User: The target is an AraC family transcriptional regulator from Parabacteroides.

Target sequence: MKRYLNQLECKILRAGDSLFNTTTTDNLLIFVFSGKLIIYSQEGTHIAEVAKDHFMLLAQNTNHKVIASAPTRLILIHAGSLSDMIINDPEWNVEKPVVLPIPPALAHTLNQIEYYMKDKYFTLN

Starting binder: PPKNYLEDLSREERIALLALMERRSPGFKVYIKGMVDDAAELAGDGGFTPAKIAELKRELDDSFDEIIERIRRAIQ

Modelled complex:
């Protein structure tokens, strides 16, 4: 049983693709390895960008649009299944998403996880 | 264009971010270490050695400590 890995999604988006454009049900960690995401409010206001080698914390119940501005490879981690550790943080009241660089060792670990997930699918060519 | 990188945050926002990361990094570590274990199981016999798993988990610990220290330096 892959309890933790079920919370990880590997996505490739084309330019113009939306990651989602409704309220998220989970807190999310979004790691961008190539390309770029732009975060808009529902009213169309540009809030943030997540460029290559950066990640973002996106709080649950955020009603933002997240659009790929270029072909984008990303890993998305649903943090809601460990909700007591992330979801209910009353001290985090900053409305804008926060973007941080991905430490190289964390990027390496995430890419190794992605590689073994994809290798399973490539054997069925 | 504004990117909401660490340098774009006010000092108060950086202090709040530090508090968040200090509270949550143990949980992030557990989460991603569990993903390493799950990926090793998925890979099967040709996959991760025990030594490789331990290396990835140690590097993960160091990575989150580096994030926290970077935020601390940005507050001073």

All binding outcomes here are predictions, drawn from computed structures of the complex rather than from measurements.

The first trial is Leu6Phe, in the binder's opening loop, where the leucine only grazes target Val99. What happens?

Expert: The change is predicted to be tolerated, with no real gain, so the starting binder remains the working design. Phe6 rests on target Leu100 and forms a backbone hydrogen bond with Val99, but these added contacts bring no evident benefit.

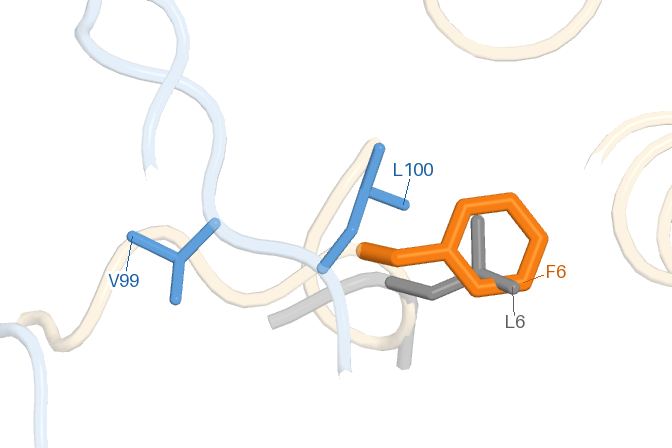
Leu6Phe beside Val99 and Leu100, with the old side chain gray, the new one orange and target residues blue. The close-ups each come from a single predicted structure, whose polar contacts are dashed; the text follows the consensus of the predictions, so the two can differ.

User: What about Gly47Phe/Ile67Phe? Gly47, between the binder's helices, brushes target Tyr116, while Ile67 in the second helix lies against target Phe55 and Pro103.

Expert: Predicted binding is about the same, and neither change is kept. Phe47 reaches target Tyr115 and Tyr116, and Phe67 trades target Phe55 for Leu100 and Pro101. Contacts come and go elsewhere too, so the shifts may cancel out.

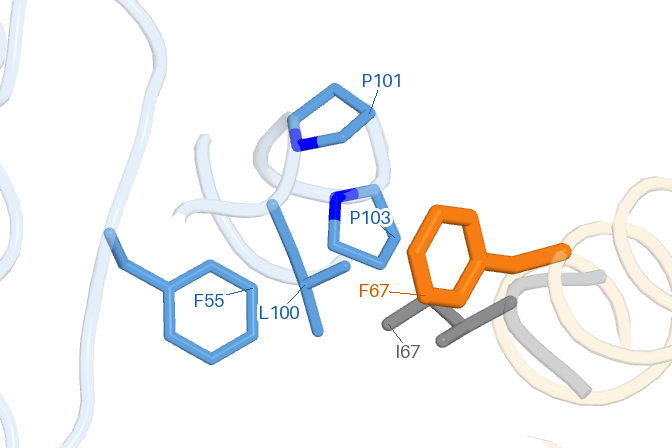
Ile67Phe with target Phe55, Leu100, Pro101 and Pro103.

User: In the first helix, Pro26 skims target Met85, and Phe28 sits against target Leu29 and Ile86. How does Pro26Ile/Phe28Arg fare?

Expert: This variant is predicted to bind more weakly and is set aside. Ile26 has no lasting contact, and Arg28 only grazes target Met85 and Ile87. Placing a charge on a hydrophobic patch is a plausible cost, though the two changes are not separated.

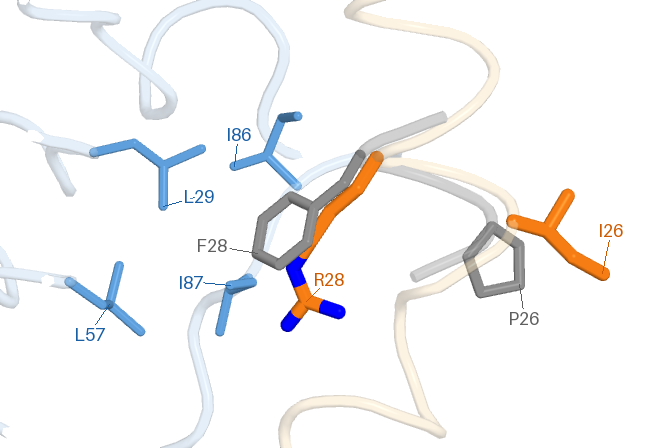
Phe28Arg and Pro26Ile with target Leu29, Leu57, Ile86 and Ile87.

User: And Glu55Met/Glu59Lys, in the second helix? Glu55 has no stable partner, and Glu59 touches target Ala105.

Expert: The pair is a predicted gain and enters the working design. Met55 still has no stable partner and Lys59 stays on Ala105, but binder Lys52 now hydrogen-bonds to target Gln112, and binder Ile32 and Ser63 meet target Ile77 and Leu106, respectively. The benefit may come indirectly, from how the helices settle.

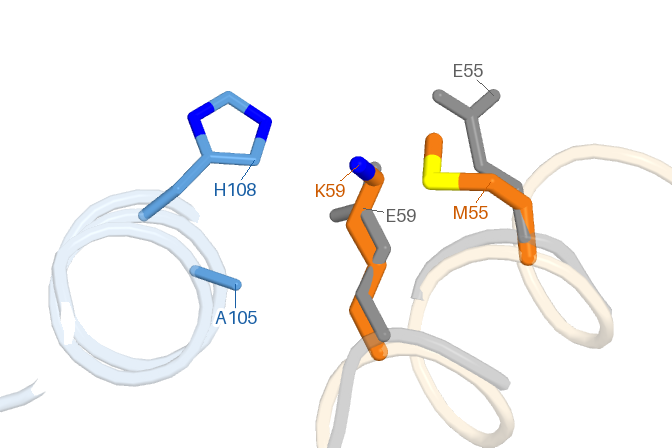
Glu59Lys and Glu55Met with target Ala105 and His108.

User: Pro1 leans on target His46, and Lys59 on target Ala105. What does Pro1Ser/Lys59Ile do?

Expert: It brings a large predicted loss and is dropped. Ser1 gives up His46 for a faint touch on target Glu49, while Ile59 keeps Ala105. These small differences do not explain so large an effect.

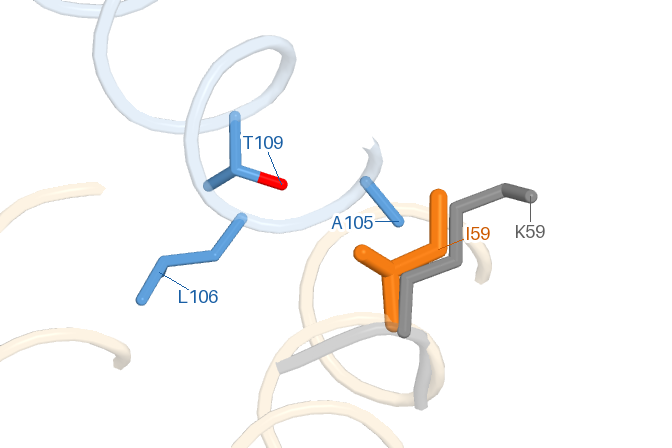
Lys59Ile with target Ala105, Leu106 and Thr109.

User: How does Leu6Phe do in the current working design, where Leu6 lightly touches target Val99 and Leu100?

Expert: Here it is computed to be unfavorable, so leucine stays. Phe6 again lies on Leu100, but the binder loses packing against target Ile47, Pro101 and Leu106. Given the earlier neutral result, the ring's effect seems to depend on the surrounding sequence.

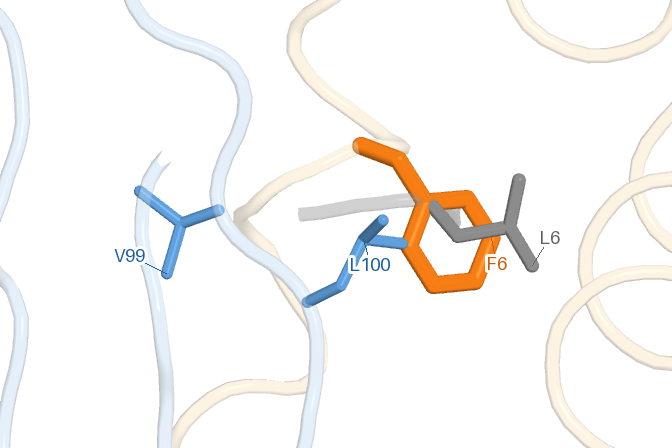
Leu6Phe with target Val99 and Leu100.

User: Phe64, in the second helix, presses on target Leu106. What comes of Phe64Leu?

Expert: It is predicted to be severely damaging, and Phe64 is retained. The variant cannot be placed reliably on the target, so its contacts are unknown. Since leucine is also hydrophobic, the ring's size and shape probably matter, either at the interface or in supporting the binder's fold.

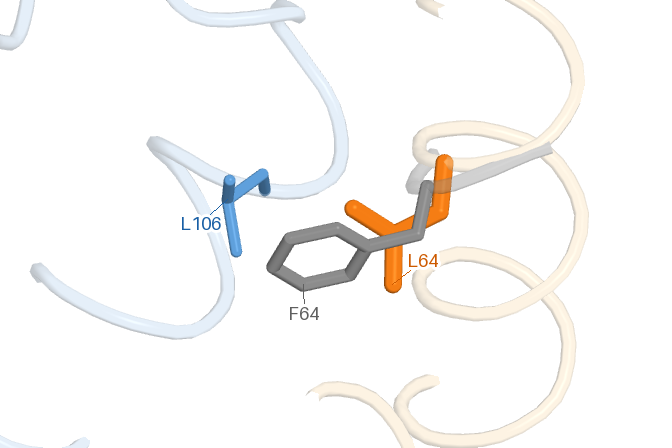
Phe64Leu with target Leu106.

User: Consider Arg23Ile/Arg70Trp. Arg23 in the first helix forms salt bridges with target Asp89 and Glu91, and Arg70 in the second touches target Pro101.

Expert: The variant is predicted to bind far more weakly, and both arginines stay. Trp70 still meets Pro101, but Ile23 finds no partner, and binder Asn4 loses its hold on target Lys96 and Pro97. The missing salt bridges may contribute, although the tryptophan could share the blame.

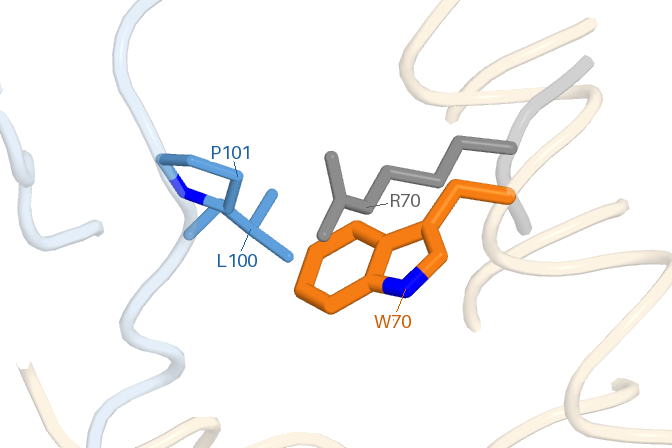
Arg70Trp with target Leu100 and Pro101.

User: What of Tyr31Phe/Leu42Phe, in the first helix? Tyr31 lies among target Tyr4, Ala79 and Leu82, hydrogen-bonding to the Leu82 backbone, and Leu42 touches target Lys2.

Expert: This is a predicted loss, leaving the working design as it is. Phe31 keeps those neighbors and adds target Gln7 and Ile77, but has no hydroxyl for the hydrogen bond. Phe42 only skims target Tyr116 and Lys120. Either change could be responsible.

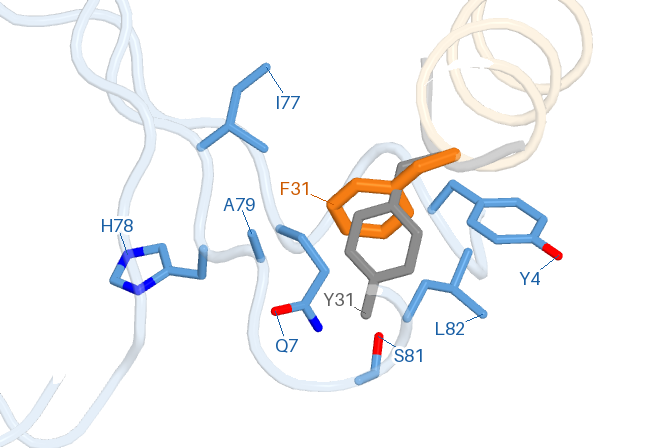
Tyr31Phe amid target residues including Tyr4, Gln7, Ile77, Ala79 and Leu82.

User: Leu20Arg/Tyr31Gln replaces the same tyrosine, along with a first-helix leucine that rests on target Trp92. What is the result?

Expert: It is predicted to bind more tightly and becomes the working design. Arg20 lies against target Leu57. Gln31 keeps target Tyr4 and hydrogen-bonds to Gln7 and the His78 backbone. An amide can both donate and accept hydrogen bonds, which may suit this partly polar site, but its contribution is not isolated from that of Arg20.

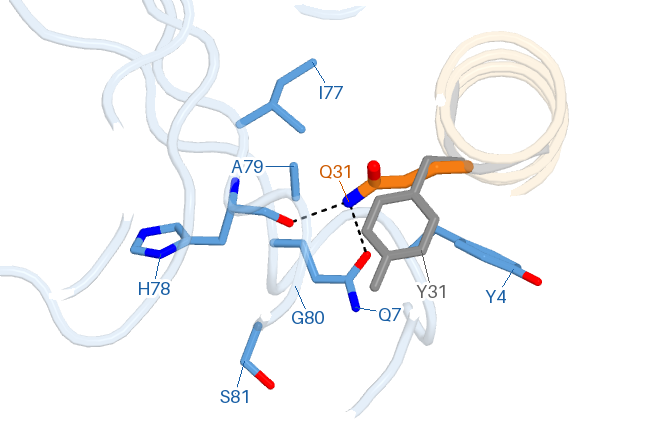
Tyr31Gln amid target residues including Tyr4, Gln7 and His78.

User: With Gln31 making those bonds and Pro2 in the opening loop touching target Ile47, how does Pro2Ser/Gln31Phe compare?

Expert: The pair is computed to be unfavorable and is not kept. The Ser2 backbone bonds to target His46, while Phe31 contacts target Tyr4, Gln7, Ile77 and Leu82 without hydrogen bonds. Both Phe31 variants thus fit a preference for a polar group here, though each carries a second change.

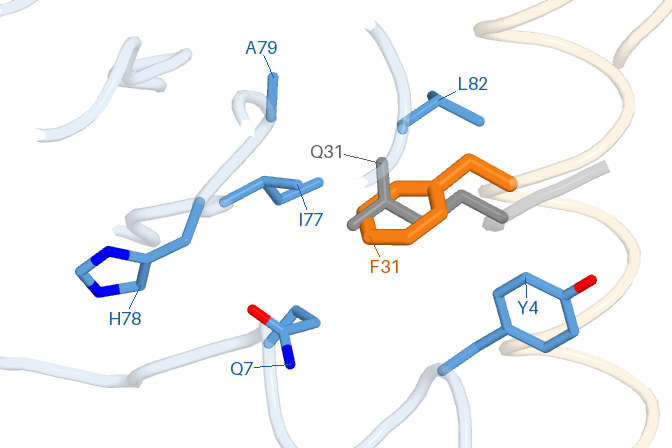
Gln31Phe amid target residues including Tyr4, Gln7, Ile77, His78 and Leu82.

User: Lys59 now touches target Ala105 and His108. What if Lys59Glu restores the starting residue?

Expert: The reversal is predicted to be tolerated but offers no gain, so Lys59 stays. Glu59 contacts only Ala105. A positive charge here appears dispensable, at least with Met55 and the later changes present.

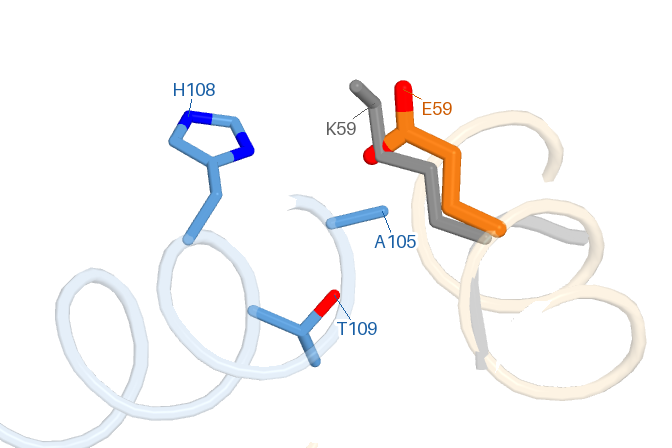
Lys59Glu with target Ala105, His108 and Thr109.

User: Glu13Tyr/Asp38Tyr replaces two acids in the first helix. Glu13 forms a salt bridge with target Lys96. Asp38 touches target Lys2 and Leu5 and hydrogen-bonds to the backbone of Arg3, Tyr4 and Leu5. What follows?

Expert: A large predicted loss follows, and both acids remain. No dependable bound arrangement emerges. Asp38 probably caps the start of a target helix, accepting hydrogen bonds from exposed backbone NH groups in a way tyrosine could hardly copy. Losing the Glu13 salt bridge may also count.

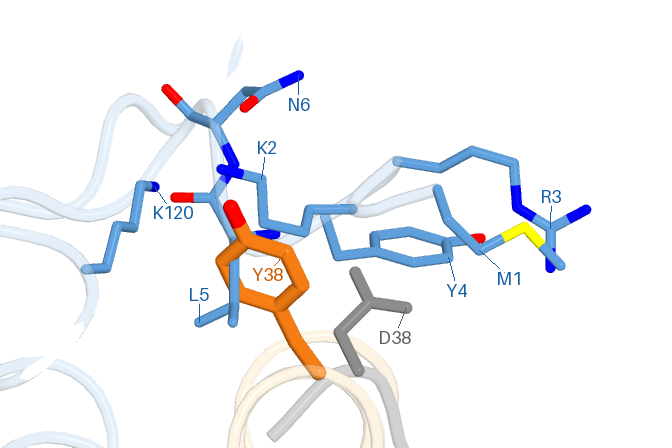
Asp38Tyr, with the variant laid onto the earlier design's pose, beside target Met1 through Asn6 and Lys120.

User: Leu60 in the second helix makes only glancing contact with target Leu106 and Thr109. How about Leu60Val?

Expert: The change is predicted to be advantageous and is carried forward. Val60 settles against Thr109, and binder Phe28 gains target Leu57. The shorter, branched side chain may let the helix sit more snugly.

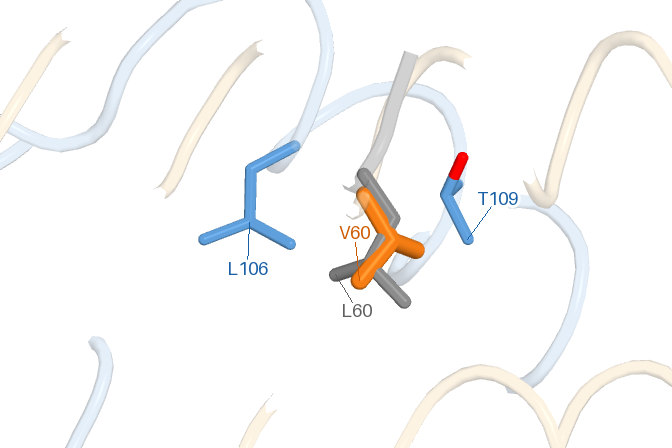
Leu60Val with target Leu106 and Thr109.

User: What does Pro1Thr/Asn4Glu do to the opening loop? Pro1 touches target His46, while Asn4 meets target Ala48 and Lys96 and hydrogen-bonds to the backbone of Pro97 and Val99.

Expert: Computed binding hardly moves, and the working design stands. Neither new residue holds a lasting contact, which suggests that this tip of the binder contributes less than its contacts imply.

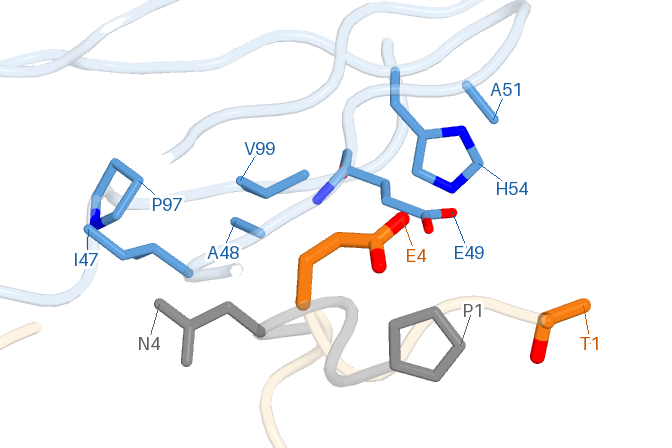
Asn4Glu and Pro1Thr near target residues including Ala48, Pro97 and Val99.

User: In the first helix, Met35 nestles among target Tyr4, Leu5, Gln7, Leu8 and Ile77, and Leu42 touches target Lys2 and Leu5. How does Met35Trp/Leu42Trp fare?

Expert: It is predicted to bind more weakly and is set aside. Trp35 reaches target Ile113 and bonds to the Tyr4 backbone, and Trp42 meets target Leu5 and Lys120. However, binder Gln31 loses its bond to target His78, and binder Asp38 its bonds to target Tyr4 and Leu5. The bulky rings may push these polar groups out of position.

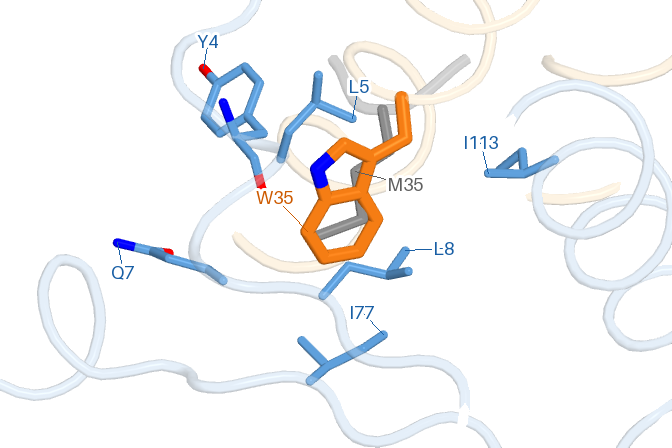
Met35Trp with target Tyr4, Leu5, Gln7, Leu8, Ile77 and Ile113.

User: Phe28 now covers target Leu29, Leu57 and Ala79. What happens with Phe28Val?

Expert: Valine is predicted to be tolerated, without an advantage, so Phe28 stays. Val28 keeps only Leu29. Taken with the Arg28 variant, this hints that hydrophobic character matters more here than size.

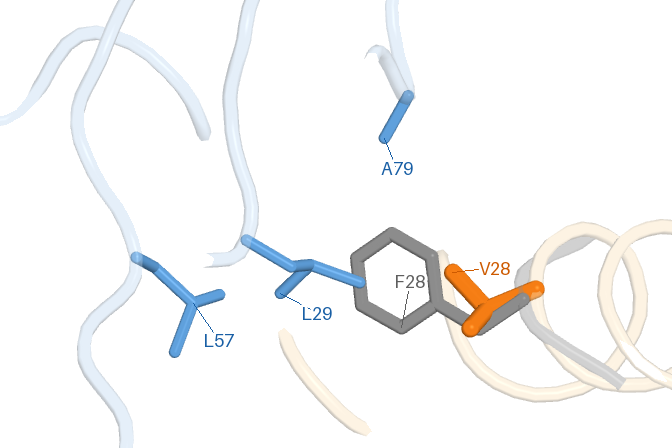
Phe28Val with target Leu29, Leu57 and Ala79.

User: And Leu6Phe/Asp38Glu? Leu6 now rests on target Leu100, and Asp38 still bonds to the target backbone from Arg3 to Leu5.

Expert: The pair is computed to be neutral and is not adopted. Phe6 keeps Leu100 and adds a backbone bond to target Val99. Glu38 preserves the aspartate's hydrogen bonds, suggesting that either carboxylate can cap this helix.

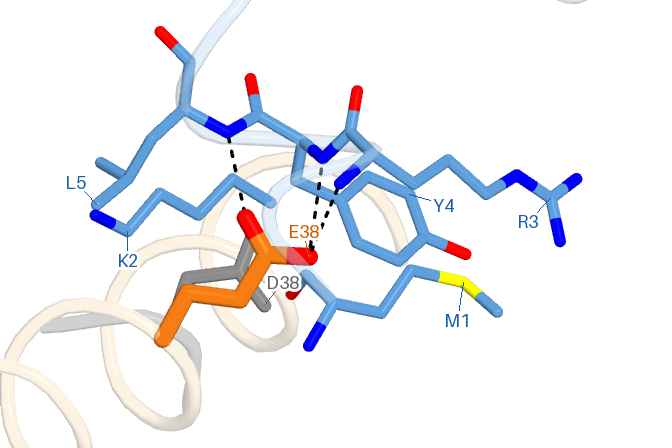
Asp38Glu with target Met1, Lys2, Arg3, Tyr4 and Leu5.

User: Which design comes out best overall, and what does this target want from a binder?

Expert: The best carries Leu20Arg/Tyr31Gln/Glu55Met/Glu59Lys/Leu60Val and is predicted to bind far more tightly than the start.

Its sequence: PPKNYLEDLSREERIALLARMERRSPGFKVQIKGMVDDAAELAGDGGFTPAKIAMLKRKVDDSFDEIIERIRRAIQ

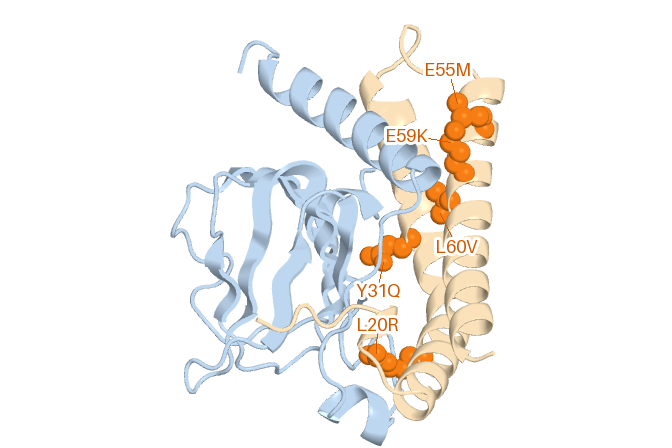
The whole final complex, with the target pale blue, the binder pale orange and side chains that differ from the start as orange spheres.

On the binder's second helix, the predictions favor phenylalanine at 64 against target Leu106 and a compact valine at 60 against target Thr109, both supported by single changes. On the first helix, paired changes point to a carboxylate at 38 for the target backbone from Arg3 to Leu5, a hydrogen-bonding glutamine at 31 for target Gln7 and His78, and methionine at 35 and leucine at 42 packed nearby. Gln31 is favored together with Arg20, and Met55 together with Lys59, though glutamate also serves at 59. Binder position 28 accepts a large or small hydrophobic side chain against target Leu29.

The predictions argue against leucine at binder position 64. With less certainty about the individual changes, they also discourage arginine at 28, phenylalanine at 31, isoleucine at 59, bulky aromatics at 35, 38 and 42, and removing the charges of Glu13 and Arg23. Overall, they favor a close fit that preserves the hydrogen bonds at 31 and 38 over larger side chains that simply touch more of the target.